# Substitutions in a minibinder against a FlgO domain-containing protein

An isoleucine stood out on the target's helix, a hydrophobic side chain among mostly polar and charged neighbours. That helix, with a nearby strand and loop, formed the site on a bacterial FlgO domain-containing protein that a 64-residue minibinder was designed to cover.

Target sequence: MCNRIKIQYFSLMFVTFFTLSPLAAFAGNDPSIQGDLRTEIKIAMQALIERNTINDTYRLYDPIKGKLLHLQLVKLHEGIVKKGDYFVSCADFKDAAGNLVDLDFLVLQDGTKMIATQAIIHKANGKKRQYHLEG

Starting binder sequence: QKFKSEEEKEKALEEIKELMKDKNPEVSKMAKVVYRVVKSGQDKDPGDMYKLLQKKYEKVKAAQ

Folding the sequences together gives this model.
Amino acid sequence: MCNRIKIQYFSLMFVTFFTLSPLAAFAGNDPSIQGDLRTEIKIAMQALIERNTINDTYRLYDPIKGKLLHLQLVKLHEGIVKKGDYFVSCADFKDAAGNLVDLDFLVLQDGTKMIATQAIIHKANGKKRQYHLEG
Amino acid sequence: QKFKSEEEKEKALEEIKELMKDKNPEVSKMAKVVYRVVKSGQDKDPGDMYKLLQKKYEKVKAAQ
């Protein structure tokens, strides 16, 4: 009798928490993007970074500041979202002064191949920019 | 997916390093990216990248 009550109580709590969790996860992450697709997107982001890295710093033109930034990769974010026919995922960088720069990467699918085509500054020096990929 | 041990990670890095020398640029360029990521710890799932690189290499071998 006591074991059945405990089992039923725990089951009800798990169901309630599961229904709330998916709604909270939509803030910059699509949980359906997983497995090889997720890994290919992350590798495509890293490949773009490598193609534009000179002497261990990633070069990205900042059109607001009007200058070429020299950035070091700190961390890839976990979240990936799909925006129609492209994917967006973010990464944290630091500039030469140690300030954090949050970049959004645009990733396209071409058949079985993922291609990152650009990065856009989403946040710099604690300030979110108006032009970003997450819409 | 993470590597189960530092030994497993080091074995993977040696294999990836050999793939960086592959004649096919689809393999060697991807291997360079994966090597850097695994070595640096900048991604939480380095085993997934290693597995995908292995799949890519097997596809290239099968097409030769």

The isoleucine was target Ile43. In the starting model, binder helix 2 lay against it and against target Gln46, Ala47 and Glu50, while binder helix 3 covered the stretch from target Asp36 to Ile43. The loop between these binder helices reached target Leu73 and Glu78. All structures and changes in binding described here were computed, and none was measured. Each mutant was made from the best design so far and compared with it, and substitutions always refer to the binder.

## p.Arg36Lys

With p.Arg36Lys in helix 2, predicted affinity held steady. The binder's arginine had rested against target Glu50 and hydrogen-bonded to the backbone of target Gln46. Lysine gave up that bond but stayed against Glu50 and formed a salt bridge with it. Elsewhere, binder Gln42 gained a backbone hydrogen bond with target Leu76, and binder Met30 lost contact with target Ile43. The gains and losses apparently balanced, and the starting design was kept.

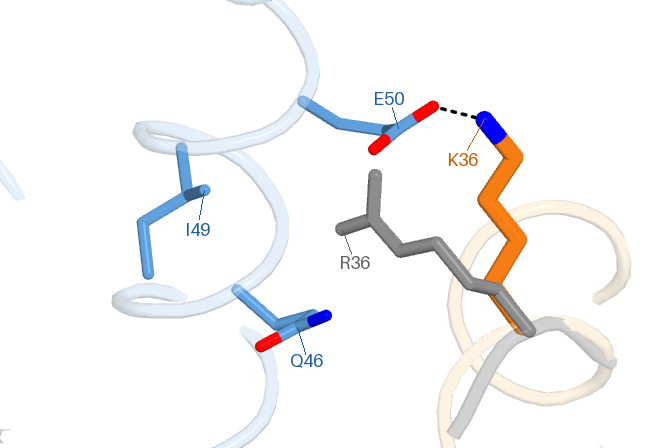
The p.Arg36Lys substitution near target Gln46, Ile49 and Glu50, with the old side chain in gray, the new one in orange and target residues in blue. Each close-up shows one of several predicted models, with close polar atoms joined by dashes; only those that persist from model to model count as bonds in the text.

## p.Val33Phe

The p.Val33Phe mutant fell steeply in predicted affinity, and no reliable bound arrangement emerged. Valine had sat on helix 2 against target Gln46 and Ala47. An alanine lets a neighbouring helix come close, so there was probably too little room for a phenyl ring, although there was no trustworthy structure to confirm a clash. Valine stayed.

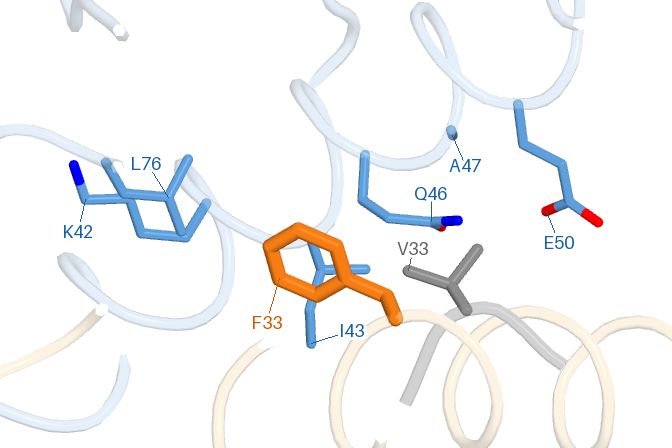
The p.Val33Phe substitution with target Ile43, Gln46, Ala47 and their neighbours.

## p.Arg36Ala, p.Gln42Glu, p.Asp43Glu and p.Asp48Ala

Combining p.Arg36Ala, p.Gln42Glu, p.Asp43Glu and p.Asp48Ala sent predicted affinity far down and left the binder's placement uncertain. The alanines removed the side chains that had met target Gln46 and Glu50 from helix 2 and target Thr39 from helix 3. In the loop, Gln42 had hydrogen-bonded to the backbone of target Leu73, while Asp43 had only grazed target Lys42 and Leu76. Weakening several parts of the interface at once may have been too much, but no single substitution could be blamed. The set was dropped.

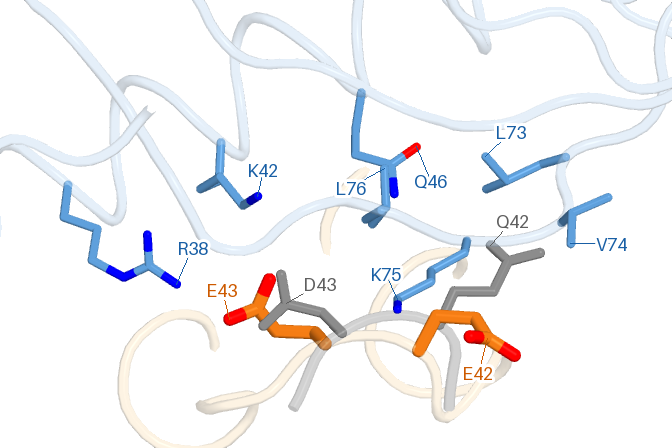
The p.Gln42Glu and p.Asp43Glu substitutions beside target Lys42 and the strand from Leu73 to Leu76.

## p.Leu52Asn

Predicted affinity fell sharply with p.Leu52Asn, and the complex could not be modelled with confidence. From helix 3, leucine had covered target Asp36, Thr39 and Glu40. Although these residues are polar, their carbon atoms offer a surface for a hydrophobic side chain. Asparagine probably covered it poorly, and it also favors helices less than leucine does. Leucine was retained.

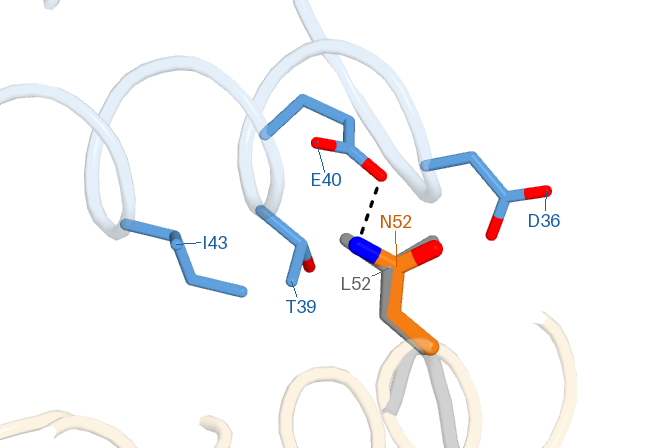
The p.Leu52Asn substitution facing target Asp36, Thr39, Glu40 and Ile43.

## p.Arg36Lys, p.Asp43Gln, p.Tyr57Ala and p.Lys61Glu

Together, p.Arg36Lys, p.Asp43Gln, p.Tyr57Ala and p.Lys61Glu raised predicted affinity. Binder Lys36 again exchanged the backbone bond to target Gln46 for a salt bridge with target Glu50. In the loop, Gln43 settled against target Leu76, which aspartate had only brushed, while binder Gln42 stopped resting on target Leu73. Positions 57 and 61 in helix 3 had no persistent contact with the target before or after.

Since the lysine alone had made no difference, the gain presumably involved the other substitutions. A longer, uncharged side chain beside target Leu76 was a plausible contributor, but it was not tested alone. All four were carried forward in the new best design so far.

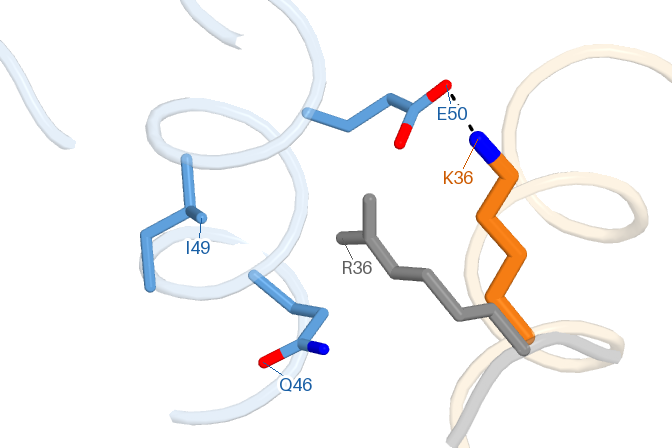
The p.Arg36Lys substitution in the combined mutant, with target Gln46, Ile49 and Glu50.

## p.Met49Gln

Introducing p.Met49Gln lowered predicted affinity. Methionine in helix 3 had lain across target Thr39, Lys42 and Ile43, and glutamine kept Thr39 and Ile43 but lost Lys42. The two side chains are similar in length, so the likely cost was placing a polar amide against the isoleucine and the hydrocarbon stem of the lysine. Methionine remained.

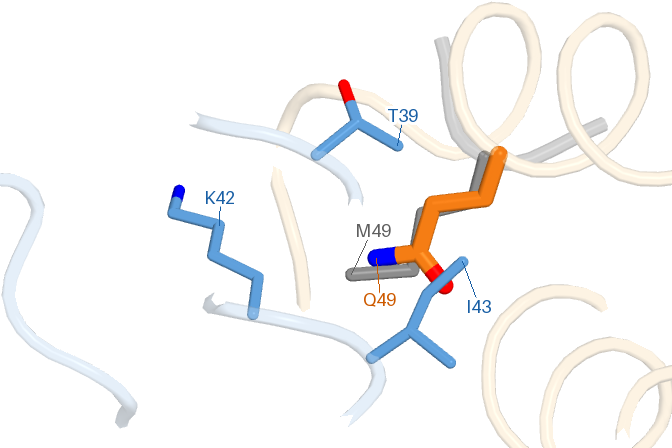
The p.Met49Gln substitution with target Thr39, Lys42 and Ile43.

## p.Asp48Thr

A large fall in predicted affinity followed p.Asp48Thr. In the best design so far, this helix 3 aspartate made only glancing contact with target Thr39, and threonine did the same. The contacts did not explain the result, and aspartate was kept.

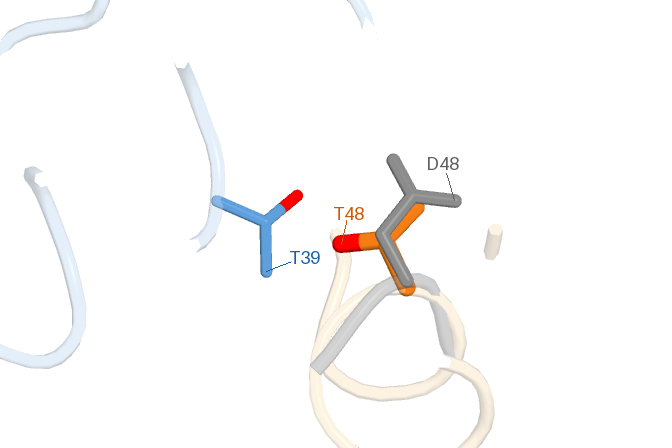
The p.Asp48Thr substitution next to target Thr39.

## p.Lys36Thr

The p.Lys36Thr mutant left predicted affinity about where it was. Threonine stayed against target Glu50 and replaced the salt bridge with a hydrogen bond, while binder Val33 picked up contact with target Ile43. Arginine, lysine and threonine had now performed similarly here, suggesting that a positive charge was not essential opposite Glu50. Lysine stayed in the design.

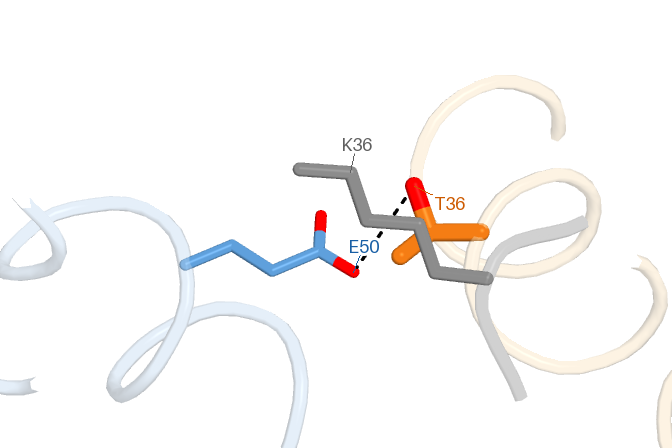
The p.Lys36Thr substitution opposite target Glu50.

## p.Lys44Asp

Predicted affinity rose with p.Lys44Asp, a charge reversal in the binder's loop. Lysine had rested against target Glu78, whereas aspartate formed a salt bridge with target Lys75, despite remaining near the like charge of Glu78. The adjacent binder Gln43 gained contact with Lys75 and a hydrogen bond to the backbone of target Leu76. Closer engagement of the strand seemed to outweigh any repulsion, and this mutant became the best design so far.

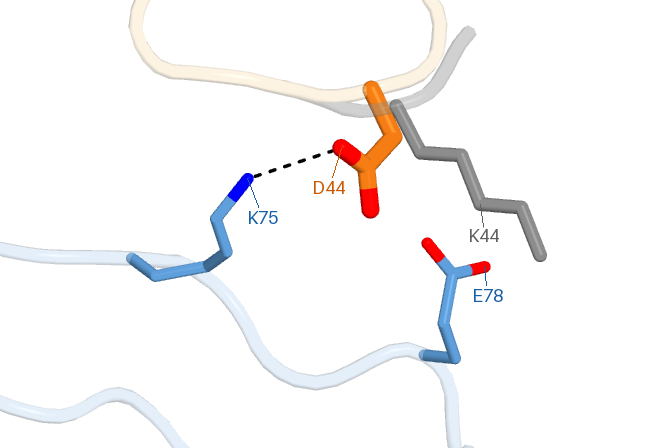
The p.Lys44Asp substitution with target Lys75 and Glu78.

## p.Val37Ser

With p.Val37Ser, predicted affinity fell. Serine still touched target Gln46 from helix 2, as valine had, but contacts changed around it. Binder Met30 left target Ile43, and binder Gln43 lost its hold on target Lys75 and the Leu76 backbone. Binder Gln42 engaged target Leu73 and Val74 instead. Valine's nonpolar bulk may have helped seat both the helix and the loop, and it was retained.

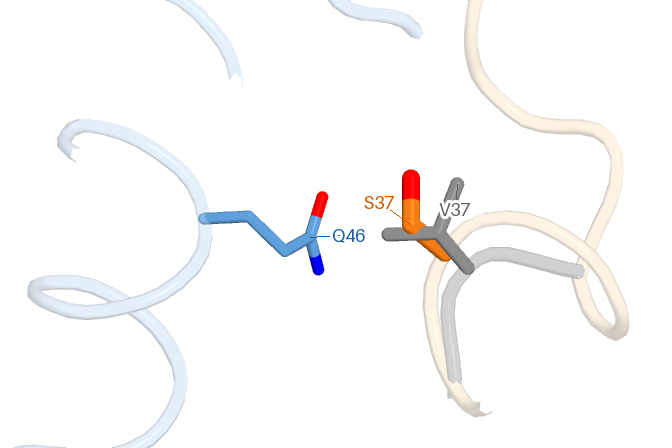
The p.Val37Ser substitution beside target Gln46.

## p.Leu52Ser

The p.Leu52Ser substitution brought a steep fall in predicted affinity. Where leucine had covered target Asp36, Thr39 and Glu40, serine only skimmed Thr39, Glu40 and Ile43. Binder Met49 lost target Thr39, and the loop again met the target strand through Gln42 at the expense of Gln43. Like the asparagine result, this suggested that a small polar side chain could not fill the space. The mutant was set aside.

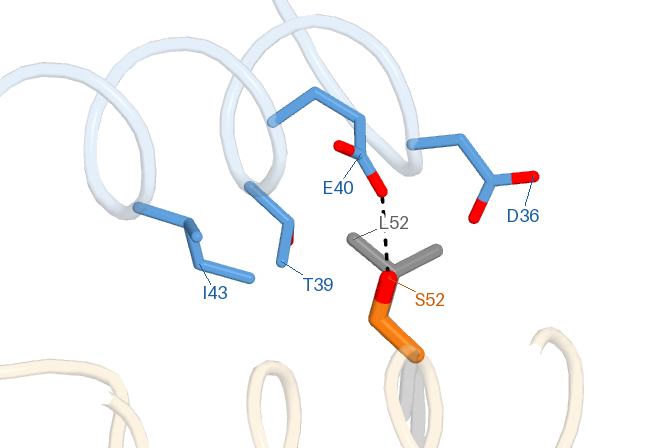
The p.Leu52Ser substitution facing target Asp36, Thr39, Glu40 and Ile43.

## p.Pro46Ala and p.Leu52Tyr

Pairing p.Pro46Ala with p.Leu52Tyr raised predicted affinity. Tyrosine kept leucine's contacts with target Asp36, Thr39 and Glu40, extended to Ile43 and hydrogen-bonded to Glu40. A broad ring with a polar tip plausibly suited this mixed surface.

Neither proline nor alanine at binder position 46 made lasting contact with the target. However, the neighbouring binder Asp45 gained a salt bridge with target Arg38, so removing the proline may have adjusted the start of helix 3. The two effects could not be separated, and both substitutions were carried forward.

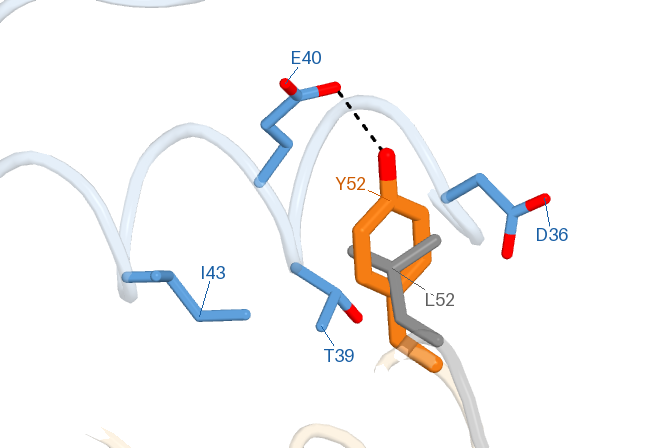
The p.Leu52Tyr substitution with target Asp36, Thr39, Glu40 and Ile43.

## p.Glu26Asn, p.Val37Met, p.Tyr52Phe and p.Lys55Tyr

The mutant carrying p.Glu26Asn, p.Val37Met, p.Tyr52Phe and p.Lys55Tyr fell far in predicted affinity. On helix 3, Phe52 covered the same surface as tyrosine but lacked the hydrogen bond to target Glu40, and Tyr55 gave up the salt bridge to target Asp36 without finding another partner. On helix 2, Asn26 lost a faint contact with target Lys113, while Met37 reached target Ile43 as well as Gln46.

Binder Val34 gained target Ile43 as Met30 lost it, binder Asp45 formed a salt bridge with target Lys42, and binder Gln43 loosened from the strand. Losing the polar bonds to the acidic end of the site was one possible cause among several. None of the substitutions was kept.

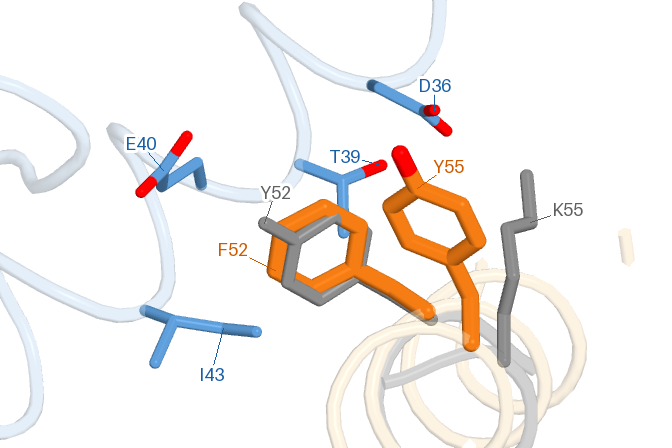
The p.Tyr52Phe and p.Lys55Tyr substitutions near target Asp36, Thr39, Glu40 and Ile43.

## p.Glu26Gln, p.Val33Gln, p.Val34Thr and p.Asp44Ser

Predicted affinity fell heavily under p.Glu26Gln, p.Val33Gln, p.Val34Thr and p.Asp44Ser, and the binder shifted on the target. Binder position 33 moved from target Gln46 and Ala47 to Ile49 and Glu50. The light contacts of positions 26 and 34 moved from target Lys113 and Ile43 to Glu50 and Gln46, respectively. Binder Lys36 lost target Glu50, and binder Val37 lost target Gln46. In the loop, Ser44 hydrogen-bonded to target Glu78 in place of the salt bridge with Lys75.

Making the face of helix 2 more polar may have displaced it, and the result was consistent with limited room at position 33, though neither explanation was isolated. The best design so far was unchanged.

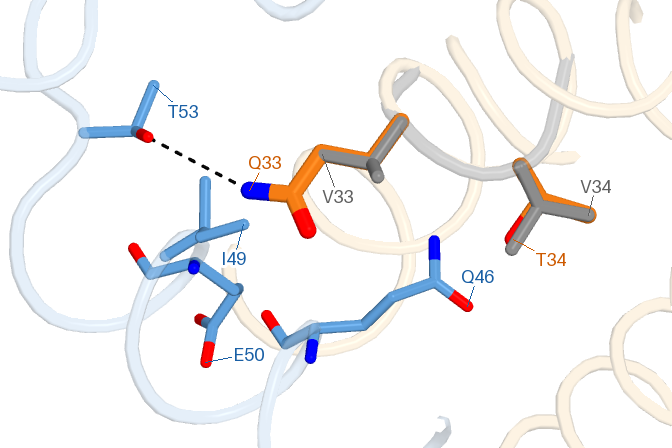
The p.Val33Gln and p.Val34Thr substitutions near target Gln46, Ile49, Glu50 and Thr53, with the old binder laid onto the new pose.

## p.Glu26Ile, p.Lys36Glu, p.Asp45Glu and p.Met49His

With p.Glu26Ile, p.Lys36Glu, p.Asp45Glu and p.Met49His, predicted affinity dropped sharply and no dependable complex was obtained. Binder Glu36 put a negative charge where lysine had paired with target Glu50, and His49 put a polar ring where methionine had met target Lys42 and Ile43. Glu45 lengthened the side chain that had paired with target Arg38, while Ile26 replaced one that had scarcely reached target Lys113. Repulsion and poorer packing were both plausible but unconfirmed, and the set was discarded.

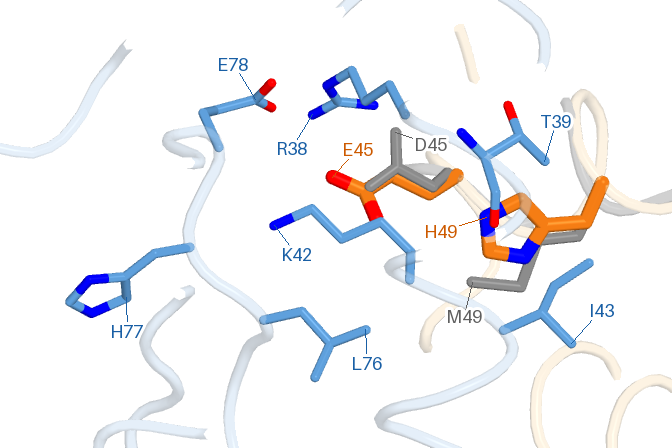
The p.Met49His and p.Asp45Glu substitutions near target Arg38, Lys42 and Ile43, with the mutant laid onto the earlier design's pose.

## p.Gln43Arg, p.Asp45Ser, p.Met49Trp and p.Tyr52Phe

Combining p.Gln43Arg, p.Asp45Ser, p.Met49Trp and p.Tyr52Phe caused a large fall in predicted affinity and moved the binder. Trp49 spread beyond methionine's partners to target Thr39, Gln46 and Leu76. Arg43 hydrogen-bonded to target Gln46 and leaned on Leu76, abandoning glutamine's bonds to the backbone of target Val74 and Leu76. Binder Ser45 lost the salt bridge with target Arg38, Asp44 lost the one with Lys75, and Phe52 lacked the bond to Glu40.

Tryptophan's wider coverage apparently did not offset these losses, although the individual effects were unresolved. The mutant was not kept.

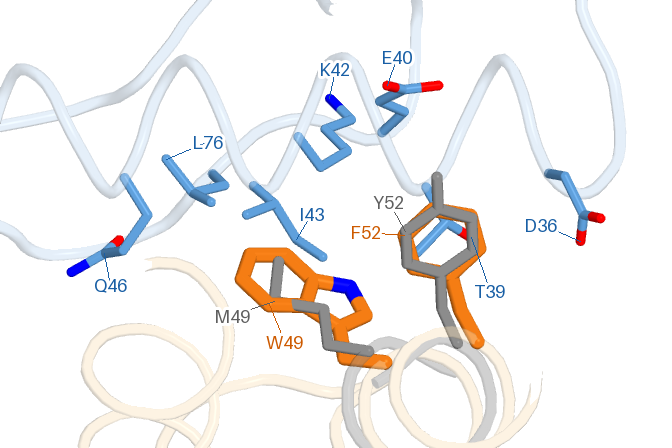
The p.Tyr52Phe and p.Met49Trp substitutions against the target helix from Asp36 to Gln46 and target Leu76.

## The resulting design

The best design overall carried p.Arg36Lys, p.Asp43Gln, p.Lys44Asp, p.Pro46Ala, p.Leu52Tyr, p.Tyr57Ala and p.Lys61Glu. Its predicted affinity was far above that of the starting design, and its interface was modelled with confidence.

Final binder sequence: QKFKSEEEKEKALEEIKELMKDKNPEVSKMAKVVYKVVKSGQQDDAGDMYKYLQKKAEKVEAAQ

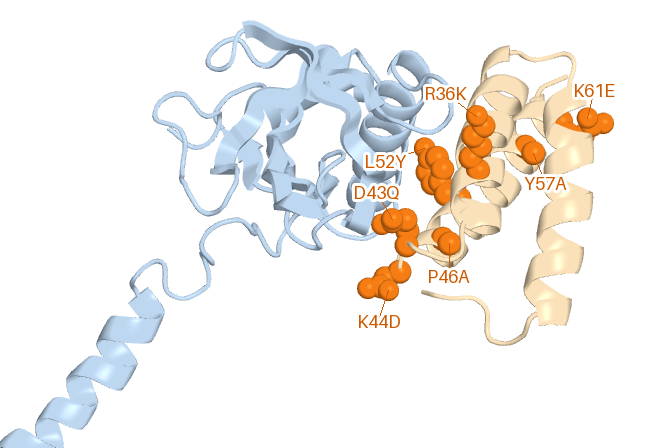
The whole final complex, with the target in pale blue, the binder in pale orange and the side chains that differ from the start as orange spheres.

## What this target wants from a binder

The predictions favored nonpolar coverage of the target helix. Binder Met30 and Met49 met target Ile43, while the compact Val33 and Val37 lay against target Gln46. Binder position 52 needed a large side chain over target Asp36, Thr39 and Glu40. The best design used tyrosine, which also hydrogen-bonded to Glu40, though its advantage over leucine or phenylalanine was never isolated.

Around this core, the predictions favored polar partners. Binder Asp44 opposite target Lys75 was the one substitution that raised predicted affinity by itself. Binder Gln43 bonded to the target strand's backbone, and binder Asp45 and Lys55 paired with target Arg38 and Asp36. Position 36, facing target Glu50, tolerated arginine, lysine or threonine.

The substitutions most clearly disfavored were phenylalanine at binder position 33, serine at 37, glutamine at 49, and asparagine or serine at 52. The predictions also favored keeping binder Asp48 over threonine, even though it made little contact with the target.